The target is a HicB-like antitoxin domain-containing protein from Gammaproteobacteria.

Target sequence: MRYPIAIETGTATAAYGVAVPDLPGVFSAGDSLEEAIAQAEDAILLGLEDYAERAEALPKASRLQDLMQRPEFAGWTWAVAQVDPSHLGRKMVRVKITLPDEC

Starting nanobody, numbered sequentially along the chain: QVQLVESGGGLVQAGGSLRLSCAASERISDRSVMGWFRQAPGKEREFVAAILLGFDRTDYADSVKGRFTISRDNNKNTISLQMNSLKPEDTAVYYCAANNRRYYTNSAKNYDHWGQGTQVTVSS

Backbone model:
């Protein structure tokens, strides 16, 4: 299962902030791009556990190309977090980075 | 240890507005999240709103979207919750919370610091 993640550099800091458009209650931050992505993996797994605890269907991922067209994300960096729902609470996920503006 | 102090609670008529504030005793990291939860009598504590400090990213419970606004005040240790179009079902004790971790969900279990709460009562 894959979720697009949007990454922003803070204007007053050297930190990286992460939003997950298909999981609006999930954010992360890091001091480097790699750390921010790793923190996003943990945040996504915790967010998905909340859905499972409530017996709710896991949110379906939007297509990355559709999200990249939204004006609120102009200039943001995009990646894809890969999540294994069969192991919720223990998942190690691999992140695939896709650069915006190069398509 | 961070201490959180809420203010601005009170009695208000349905359709009215109220602004809550939460002051932190220390500066909270730009990588941290602050938020609001509420608990009505006989109900579980529920998520209301959160903000990722340093990035102005927000999240809201569906029941309050379009009516409530969380913001960081110019005093970098303070957040606010502007509550408009209040309904009797918004009556609850409102708690400020903070998470110093580098990741967030809207679950109460992920918050490390809590205020004492402030009562909001919305009359018909």
């Amino acid at each position: 299962m894959r979720y697009p993640i949007a990454i922003e550099t803070g204007t007053a800091t050297a930190a990286y902030g992460v939003a997950v458009p298909d999981l609006p209650g999930v954010f992360s931050a890091g001091d480097s791009l790699e750390e921010a992505i790793a923190q996003a993996e943990d945040a996504i797994l915790l967010g998905l556990e909340d859905y499972a605890e409530r017996a709710e269907a896991l949110p379906k991922a939007s297509r990355l190309q559709d999200l990249m067209q939204r004006p609120e994300f102009a200039g943001w960096t995009w990646a894809v977090a890969q999540v294994d729902p069969s192991h919720l609470g223990r998942k190690m996920v691999r992140v695939k980075i896709t650069l915006p503006d190069e398509c | 240890q961070v201490q959180l102090v809420e203010s601005g609670g009170g009695l208000v008529q349905a359709g009215g507005s109220l602004r809550l504030s939460c002051a932190a005793s220390e500066r909270i990291s730009d990588r941290s999240v602050m938020g609001w939860f509420r608990q009505a009598p006989g109900k579980e504590r529920e998520f209301v709103a959160a903000i990722l400090l340093g990035f102005d990213r927000t999240d809201y419970a569906d029941s309050v979207k379009g009516r409530f606004t969380i913001s960081r005040d110019n005093n970098k240790n303070t957040i606010s919750l502007q509550m408009n179009s209040l309904k009797p079902e918004d009556t609850a004790v409102y708690y400020c919370a903070a998470n110093n971790r580098r990741y967030y969900t809207n679950s109460a279990k992920n918050y490390d610091h809590w205020g004492q709460g402030t009562q909001v009562t919305v009359s018909s």

All structures and effects on binding described here are computed predictions, and none has been measured in a laboratory.

Problem 1. How do the mutations Arg102Val, Thr105Val and Asn106Phe, all in the binder's CDR3, affect the complex?

Solution. Together they are predicted to stabilize it, and this variant becomes the parent sequence. Val102 packs against target Phe27 and Ser28, giving up arginine's salt bridges to Asp31 and Glu35. Position 105 leaves the target helix and takes over Asn106's backbone hydrogen bond to target Gly25, while Phe106 rests on target Pro24 and Gly25. Nonpolar packing may outweigh the lost charge pairs, but no single mutation can be credited.

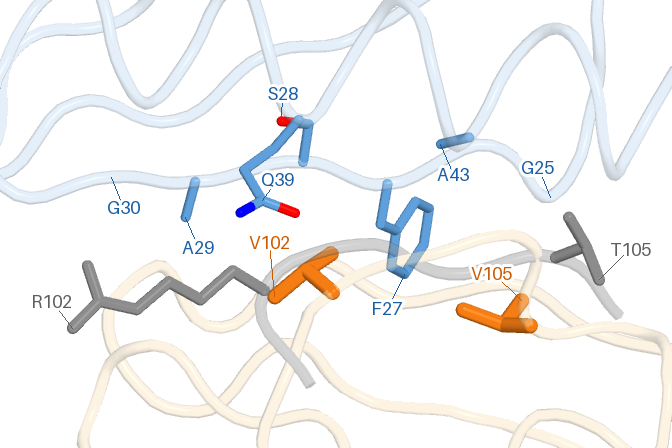
Arg102Val and Thr105Val near target Gly25, Phe27 and Ser28, with old side chains gray, new ones orange and target residues blue. These views use one predicted model apiece and draw its polar contacts as dashes; the description keeps to bonds found in a majority of the models.

Problem 2. What happens when CDR3 receives Tyr104Gly?

Solution. The mutation is predicted to destabilize the complex and is dropped. Tyr104 spans target Gly25 and Val26 in a loop and Leu46, Gly47 and Asp50 in a helix, hydrogen bonding to Asp50. Glycine only grazes the loop, presumably leaving the space beside the helix unfilled.

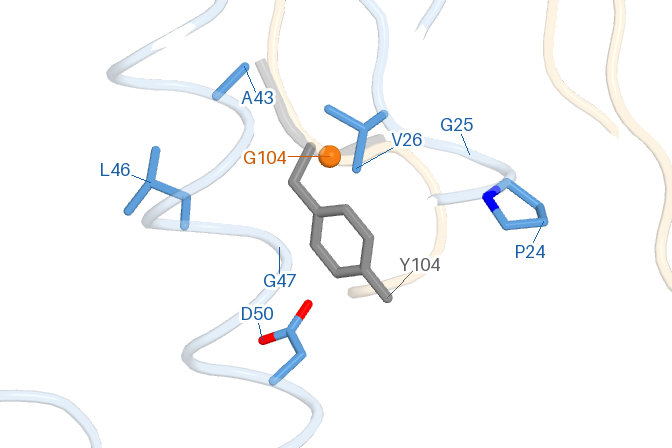
Tyr104Gly among target Gly25, Val26, Leu46 and Asp50.

Problem 3. How does a variant combining Arg31Lys in CDR1 with Arg101Lys and Tyr104Gly in CDR3 fare?

Solution. It is predicted to destabilize the complex, so the parent sequence stays. Both lysines conserve charge: Lys31 keeps the salt bridge to target Asp31, and position 101 remains at the fringe near target Gln39. The missing tyrosine, unfavorable by itself, is the likeliest cause.

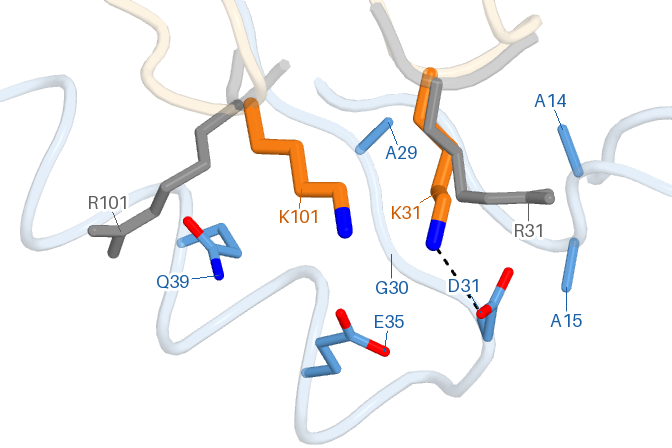
Arg31Lys and Arg101Lys with target Ala29, Asp31 and Gln39.

Problem 4. Tyr104His exchanges one aromatic ring for another. What follows?

Solution. Destabilization is predicted, and tyrosine is retained. Histidine still hydrogen bonds to target Asp50 and adds a bond to the backbone of target Pro24, but it loses contact with Leu46 on the helix. Hydrogen bonding therefore seems insufficient here without the reach and nonpolar surface of the larger ring.

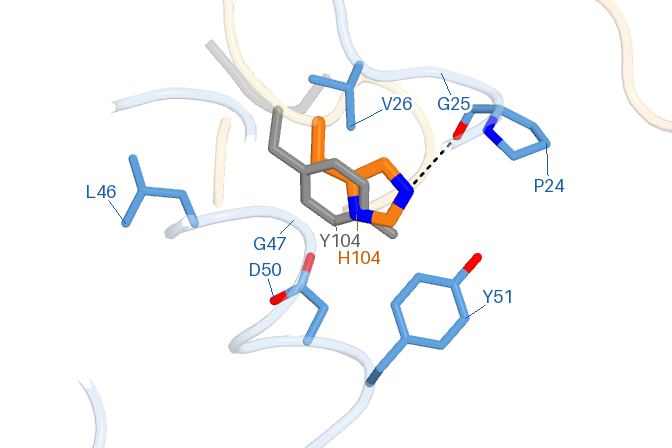
Tyr104His beside target Pro24, Leu46 and Asp50.

Problem 5. What is the effect of Phe55Leu and Asp59Tyr in CDR2 together with Phe106Ser in CDR3?

Solution. This set is predicted to destabilize the complex and is discarded. Phe55 covers target Glu8, Ala15, Tyr16 and Gly17, of which leucine reaches only Gly17. Tyr59 loses aspartate's hydrogen bond to the backbone of target Gly25, and Ser106 makes no lasting contact. Any of these losses could contribute.

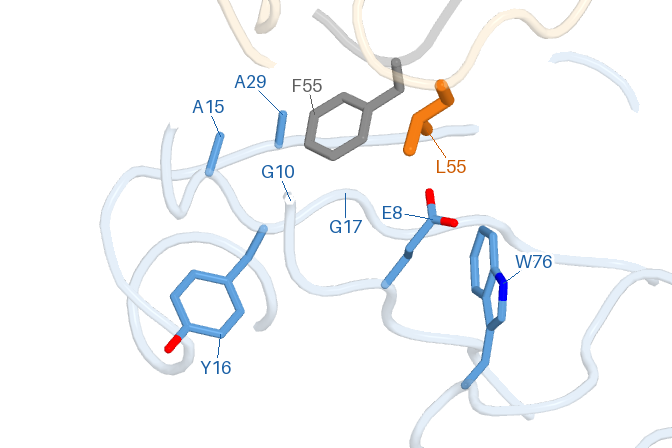
Phe55Leu with target Glu8, Ala15, Tyr16 and Gly17.

Problem 6. What does removing a CDR3 hydroxyl group through Tyr103Phe do?

Solution. Predicted stability is essentially unchanged, and the parent sequence keeps tyrosine. The backbone hydrogen bond to target Phe27 survives, as it needs no hydroxyl. Packing against target Asp42 and Leu46 disappears, perhaps offset by new contacts from binder Phe55 and Val102 to target Ala29.

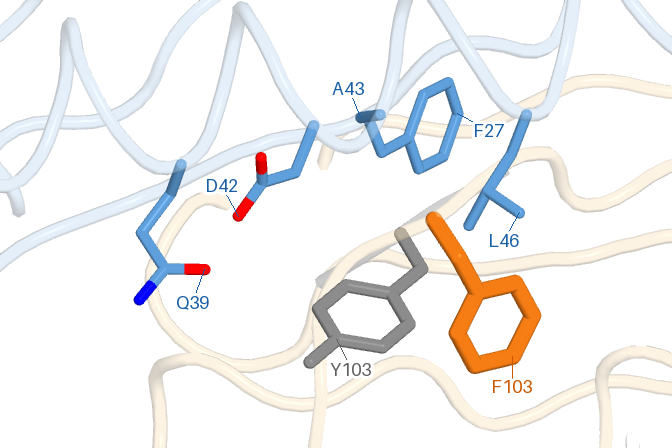
Tyr103Phe near target Phe27, Asp42 and Leu46.

Problem 7. How does the complex respond to Phe55Tyr in CDR2 plus Arg101Ser and Asn110Val in CDR3?

Solution. It is predicted to be destabilized, and none of the mutations is kept. Tyr55 leaves phenylalanine's patch around target Tyr16 and Gly17 for Ala29. Positions 101 and 110 lose only glancing contacts with the target helix, so the displaced ring is a plausible cause, though it is not isolated.

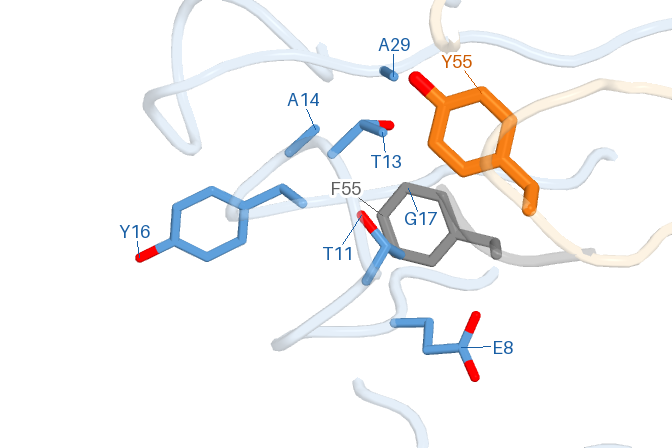
Phe55Tyr with target Glu8, Tyr16, Gly17 and Ala29.

Problem 8. What results from Arg57Lys and Asp59Glu in CDR2, combined with Tyr104Gly?

Solution. The variant is predicted to destabilize the complex and is set aside. Although charges are conserved, Lys57 loses the hydrogen bond to the backbone of target Val18, and Glu59 loses that to target Gly25. Gly104 again gives up tyrosine's packing, so the cost of the CDR2 mutations cannot be separated out.

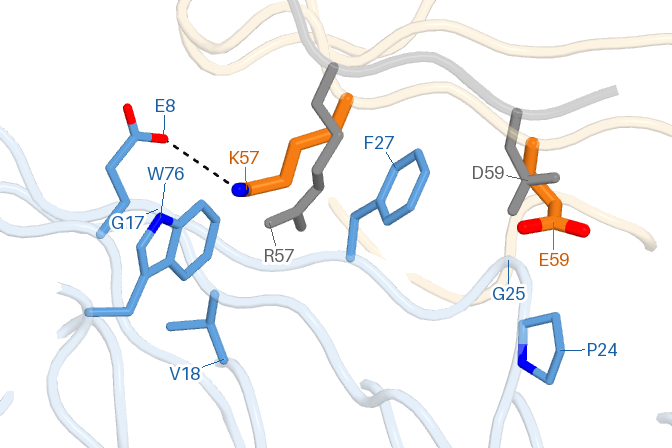
Arg57Lys and Asp59Glu near target Val18, Gly25, Phe27 and Trp76.

Problem 9. Suppose Arg31Lys and Tyr104Gly are joined by Asn99Glu in CDR3. What is the outcome?

Solution. The prediction is a destabilized complex, leaving the parent sequence in place. Lys31 preserves the salt bridge to target Asp31, and neither residue at position 99 steadily touches the target. Nothing evident makes up for the lost tyrosine.

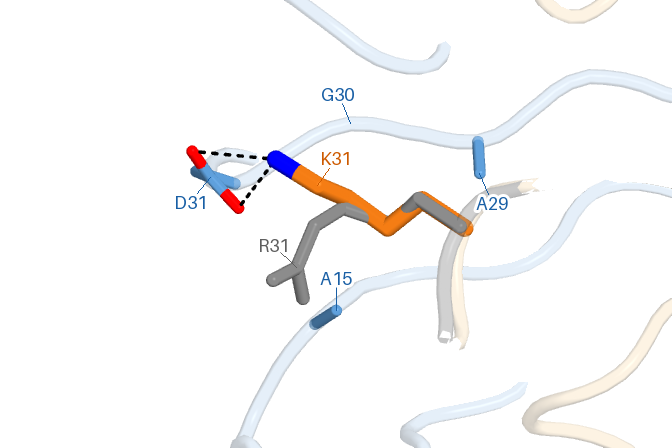
Arg31Lys beside target Ala29, Gly30 and Asp31.

Problem 10. What do the CDR3 mutations Arg101Ala, Val105Lys and Ala108Gly do together?

Solution. They are predicted to destabilize the complex and are not carried forward. Ala101 gains a backbone hydrogen bond to target Ala29, and Lys105 keeps the one to target Gly25. However, binder positions 102 and 105 both lose their packing against target Phe27, suggesting that covering this ring matters. Position 108 has no lasting contact either way.

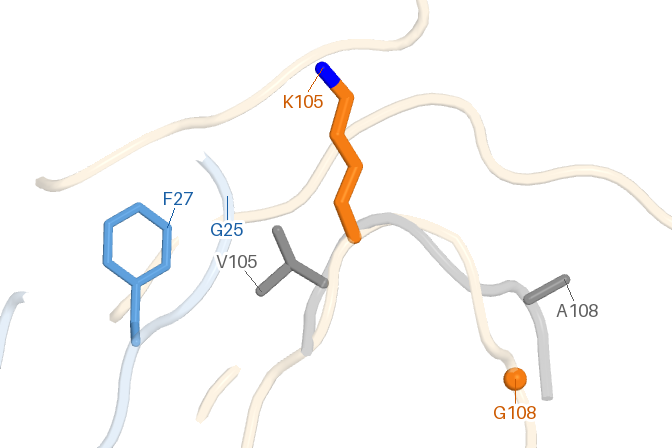
Val105Lys and Ala108Gly with target Gly25 and Phe27.

Problem 11. How does Phe55Asp in CDR2 fare alone?

Solution. Aspartate is predicted to destabilize the complex, so phenylalanine stays. The ring's packing over target Ala15, Tyr16 and Gly17 vanishes, and a negative charge now sits close to target Glu8. Lost surface contact and repulsion probably both contribute.

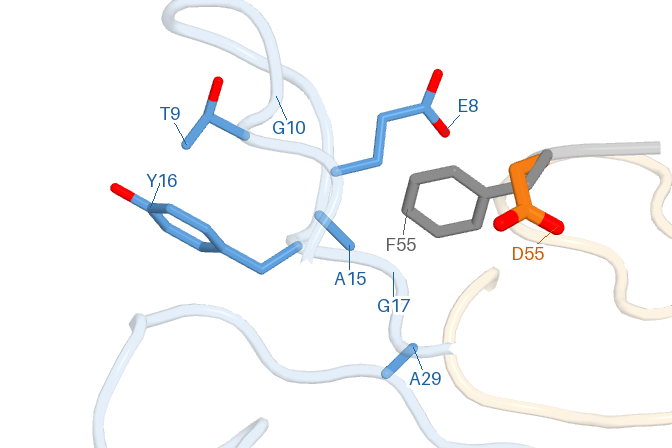
Phe55Asp near target Glu8, Ala15, Tyr16 and Gly17.

Problem 12. What comes of Leu52Phe and Arg57Leu in CDR2 with Val105Ile in CDR3?

Solution. This combination is predicted to destabilize the complex and is dropped. Phe52 and Ile105 keep their predecessors' contacts, both touching target Phe27. Leu57 reaches target Trp76 but loses Ala19 and the hydrogen bond to Val18, while binder Asp59 comes off target Phe27. Crowding around that ring is possible, but the contacts single out no cause.

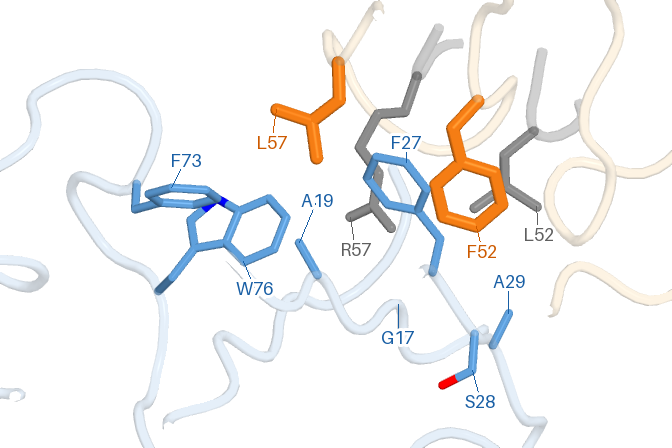
Arg57Leu and Leu52Phe among target Ala19, Phe27 and Trp76.

Problem 13. Arg31Ile puts a branched nonpolar side chain in CDR1. What is its effect?

Solution. It is predicted to stabilize the complex and enters the parent sequence. Isoleucine still lies against target Ala29 and Gly30 but has no salt bridge to Asp31. No new contact explains the gain. One possibility is that the salt bridge scarcely repays the cost of desolvating and immobilizing arginine.

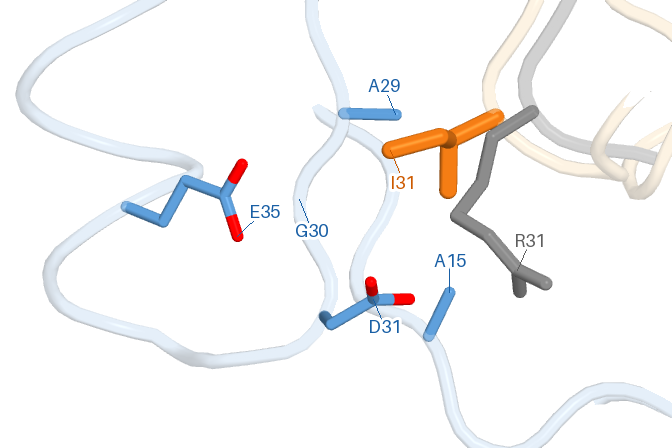
Arg31Ile beside target Ala29, Gly30 and Asp31.

Problem 14. With Ile31 in the binder, what does Tyr104Gly do?

Solution. Here it is predicted to destabilize the complex severely, and tyrosine is kept. Packing against target Leu46, Gly47 and Asp50 is lost along with the Asp50 hydrogen bond. A new contact between binder Val33 and target Phe27 evidently cannot compensate. The contacts do not show why the penalty is larger in this parent sequence.

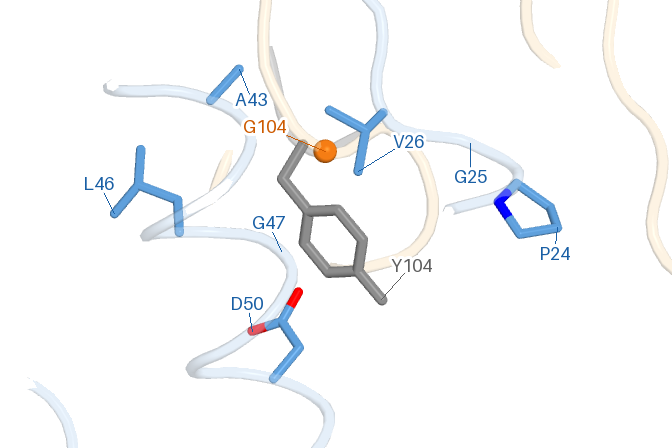
Tyr104Gly with target Val26, Leu46, Gly47 and Asp50.

Problem 15. How does Asn110Asp in CDR3 affect stability?

Solution. The complex is predicted to be destabilized, so asparagine remains. Both side chains merely brush target Leu46, which leaves the result unexplained by contacts. An added negative charge may be unwelcome near this acidic target helix.

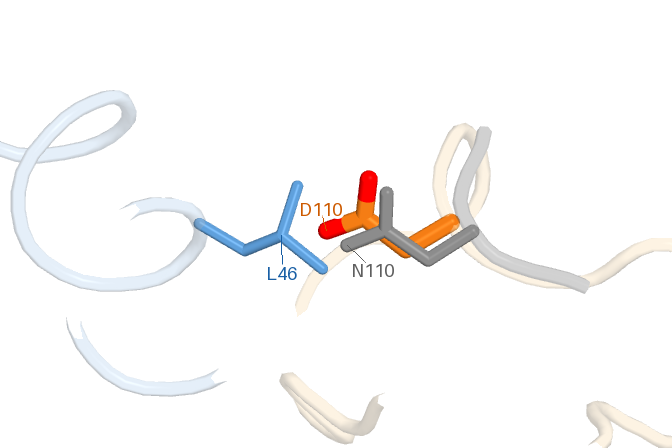
Asn110Asp near target Leu46.

Problem 16. What happens with Ile31Lys in CDR1, Arg57Ile in CDR2 and Val102Gly in CDR3?

Solution. The variant is predicted to stabilize the complex and becomes the parent sequence. Lys31 restores the salt bridge to target Asp31. Ile57 trades arginine's salt bridge to target Glu8 and hydrogen bond to Val18 for packing across Gly17, Val18, Ala19, Phe27 and Trp76, a nonpolar surface that plausibly suits it. Gly102 makes only light contact, whereas valine in the preceding parent sequence lies against the target helix. The credit belongs to the combination.

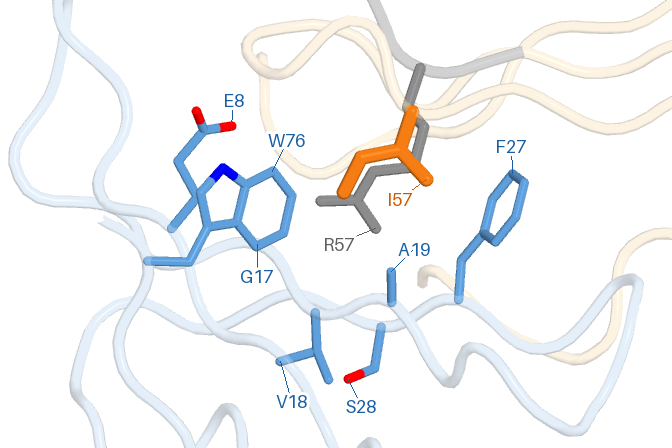
Arg57Ile among target Gly17, Val18, Ala19, Phe27 and Trp76.

Problem 17. How do Phe55Tyr and Ile57Met in CDR2 fare alongside Gly102Ala in CDR3?

Solution. Destabilization is predicted, and the parent sequence is unchanged. Tyr55 hydrogen bonds to the backbone of target Ala15 and Tyr16 but loses Thr9 and Gly10. Met57 lets go of target Phe27, which Ala102 now touches. The new hydrogen bonds apparently fail to offset the other changes.

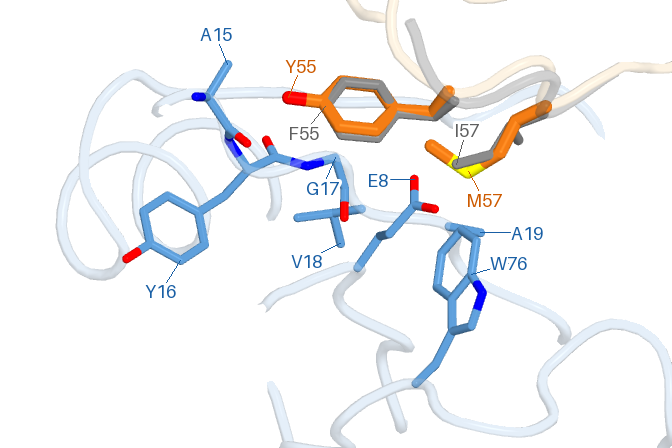
Phe55Tyr and Ile57Met with target Ala15, Tyr16, Ala19 and Trp76.

Problem 18. What is the result of Lys31His in CDR1 with Tyr104Ile and Phe106Leu in CDR3?

Solution. These mutations are predicted to destabilize the complex greatly and are discarded. His31 loses the salt bridge to target Asp31. Ile104 abandons the target helix and lies against Val26 and Phe27, while Leu106 exchanges target Gly25 for Tyr51. Losing Tyr104 is a likely contributor, but the whole binder also shifts on the target, which blurs individual effects.

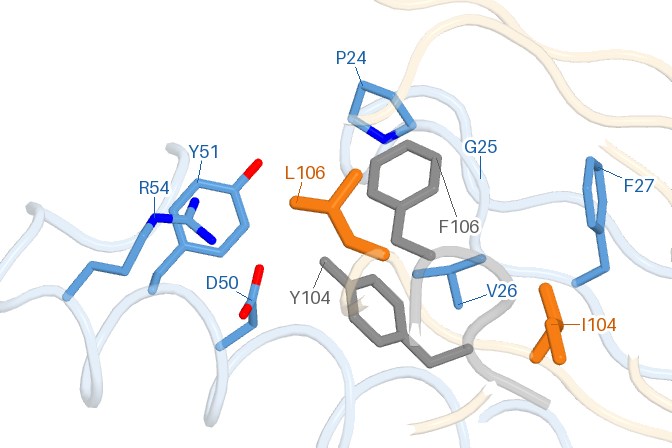
Tyr104Ile and Phe106Leu near target Pro24, Val26, Phe27, Asp50 and Tyr51.

The best design overall is the variant from Problem 16, which differs from the start by Arg31Lys, Arg57Ile, Arg102Gly, Thr105Val and Asn106Phe. It is predicted to form a far more stable complex than the starting nanobody, with moderate confidence in the modelled interface.

Final sequence: QVQLVESGGGLVQAGGSLRLSCAASERISDKSVMGWFRQAPGKEREFVAAILLGFDITDYADSVKGRFTISRDNNKNTISLQMNSLKPEDTAVYYCAANNRGYYVFSAKNYDHWGQGTQVTVSS

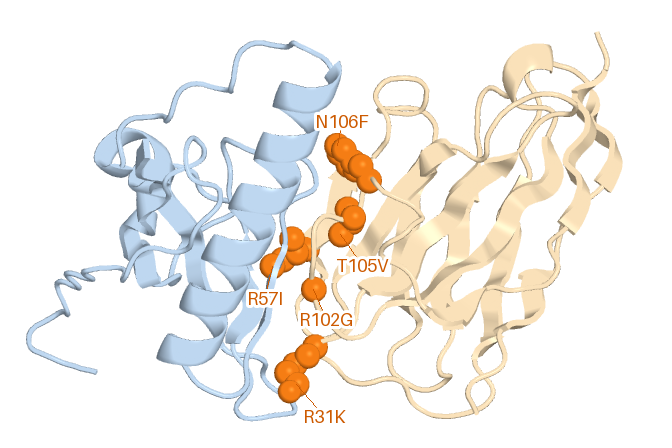
The final complex, with the target pale blue, the binder pale orange and side chains that differ from the start as orange spheres.

The predictions favor a binder that covers target Phe27 and the neighboring strands with nonpolar side chains while reaching across to the helix. The clearest preference is for binder Tyr104, which spans loop and helix and hydrogen bonds to target Asp50. In CDR2, they favor Phe55 over the target patch from Ala15 to Gly17, with Leu52 and Ile57 around target Phe27 and Asp59 bonded to the backbone of target Gly25. Binder Val105 and Phe106 cover the loop around that glycine, although they, like Ile57 and Gly102, are supported only in combinations. Binder position 31 accepts isoleucine or lysine, so its salt bridge appears optional, and position 103 accepts tyrosine or phenylalanine.

The predictions argue against smaller side chains at binder position 104 and against aspartate at 55 or 110. Less directly, they also disfavor tyrosine or leucine at 55 and lysine at 105. Across these variants, an added hydrogen bond is generally a poor exchange for lost packing.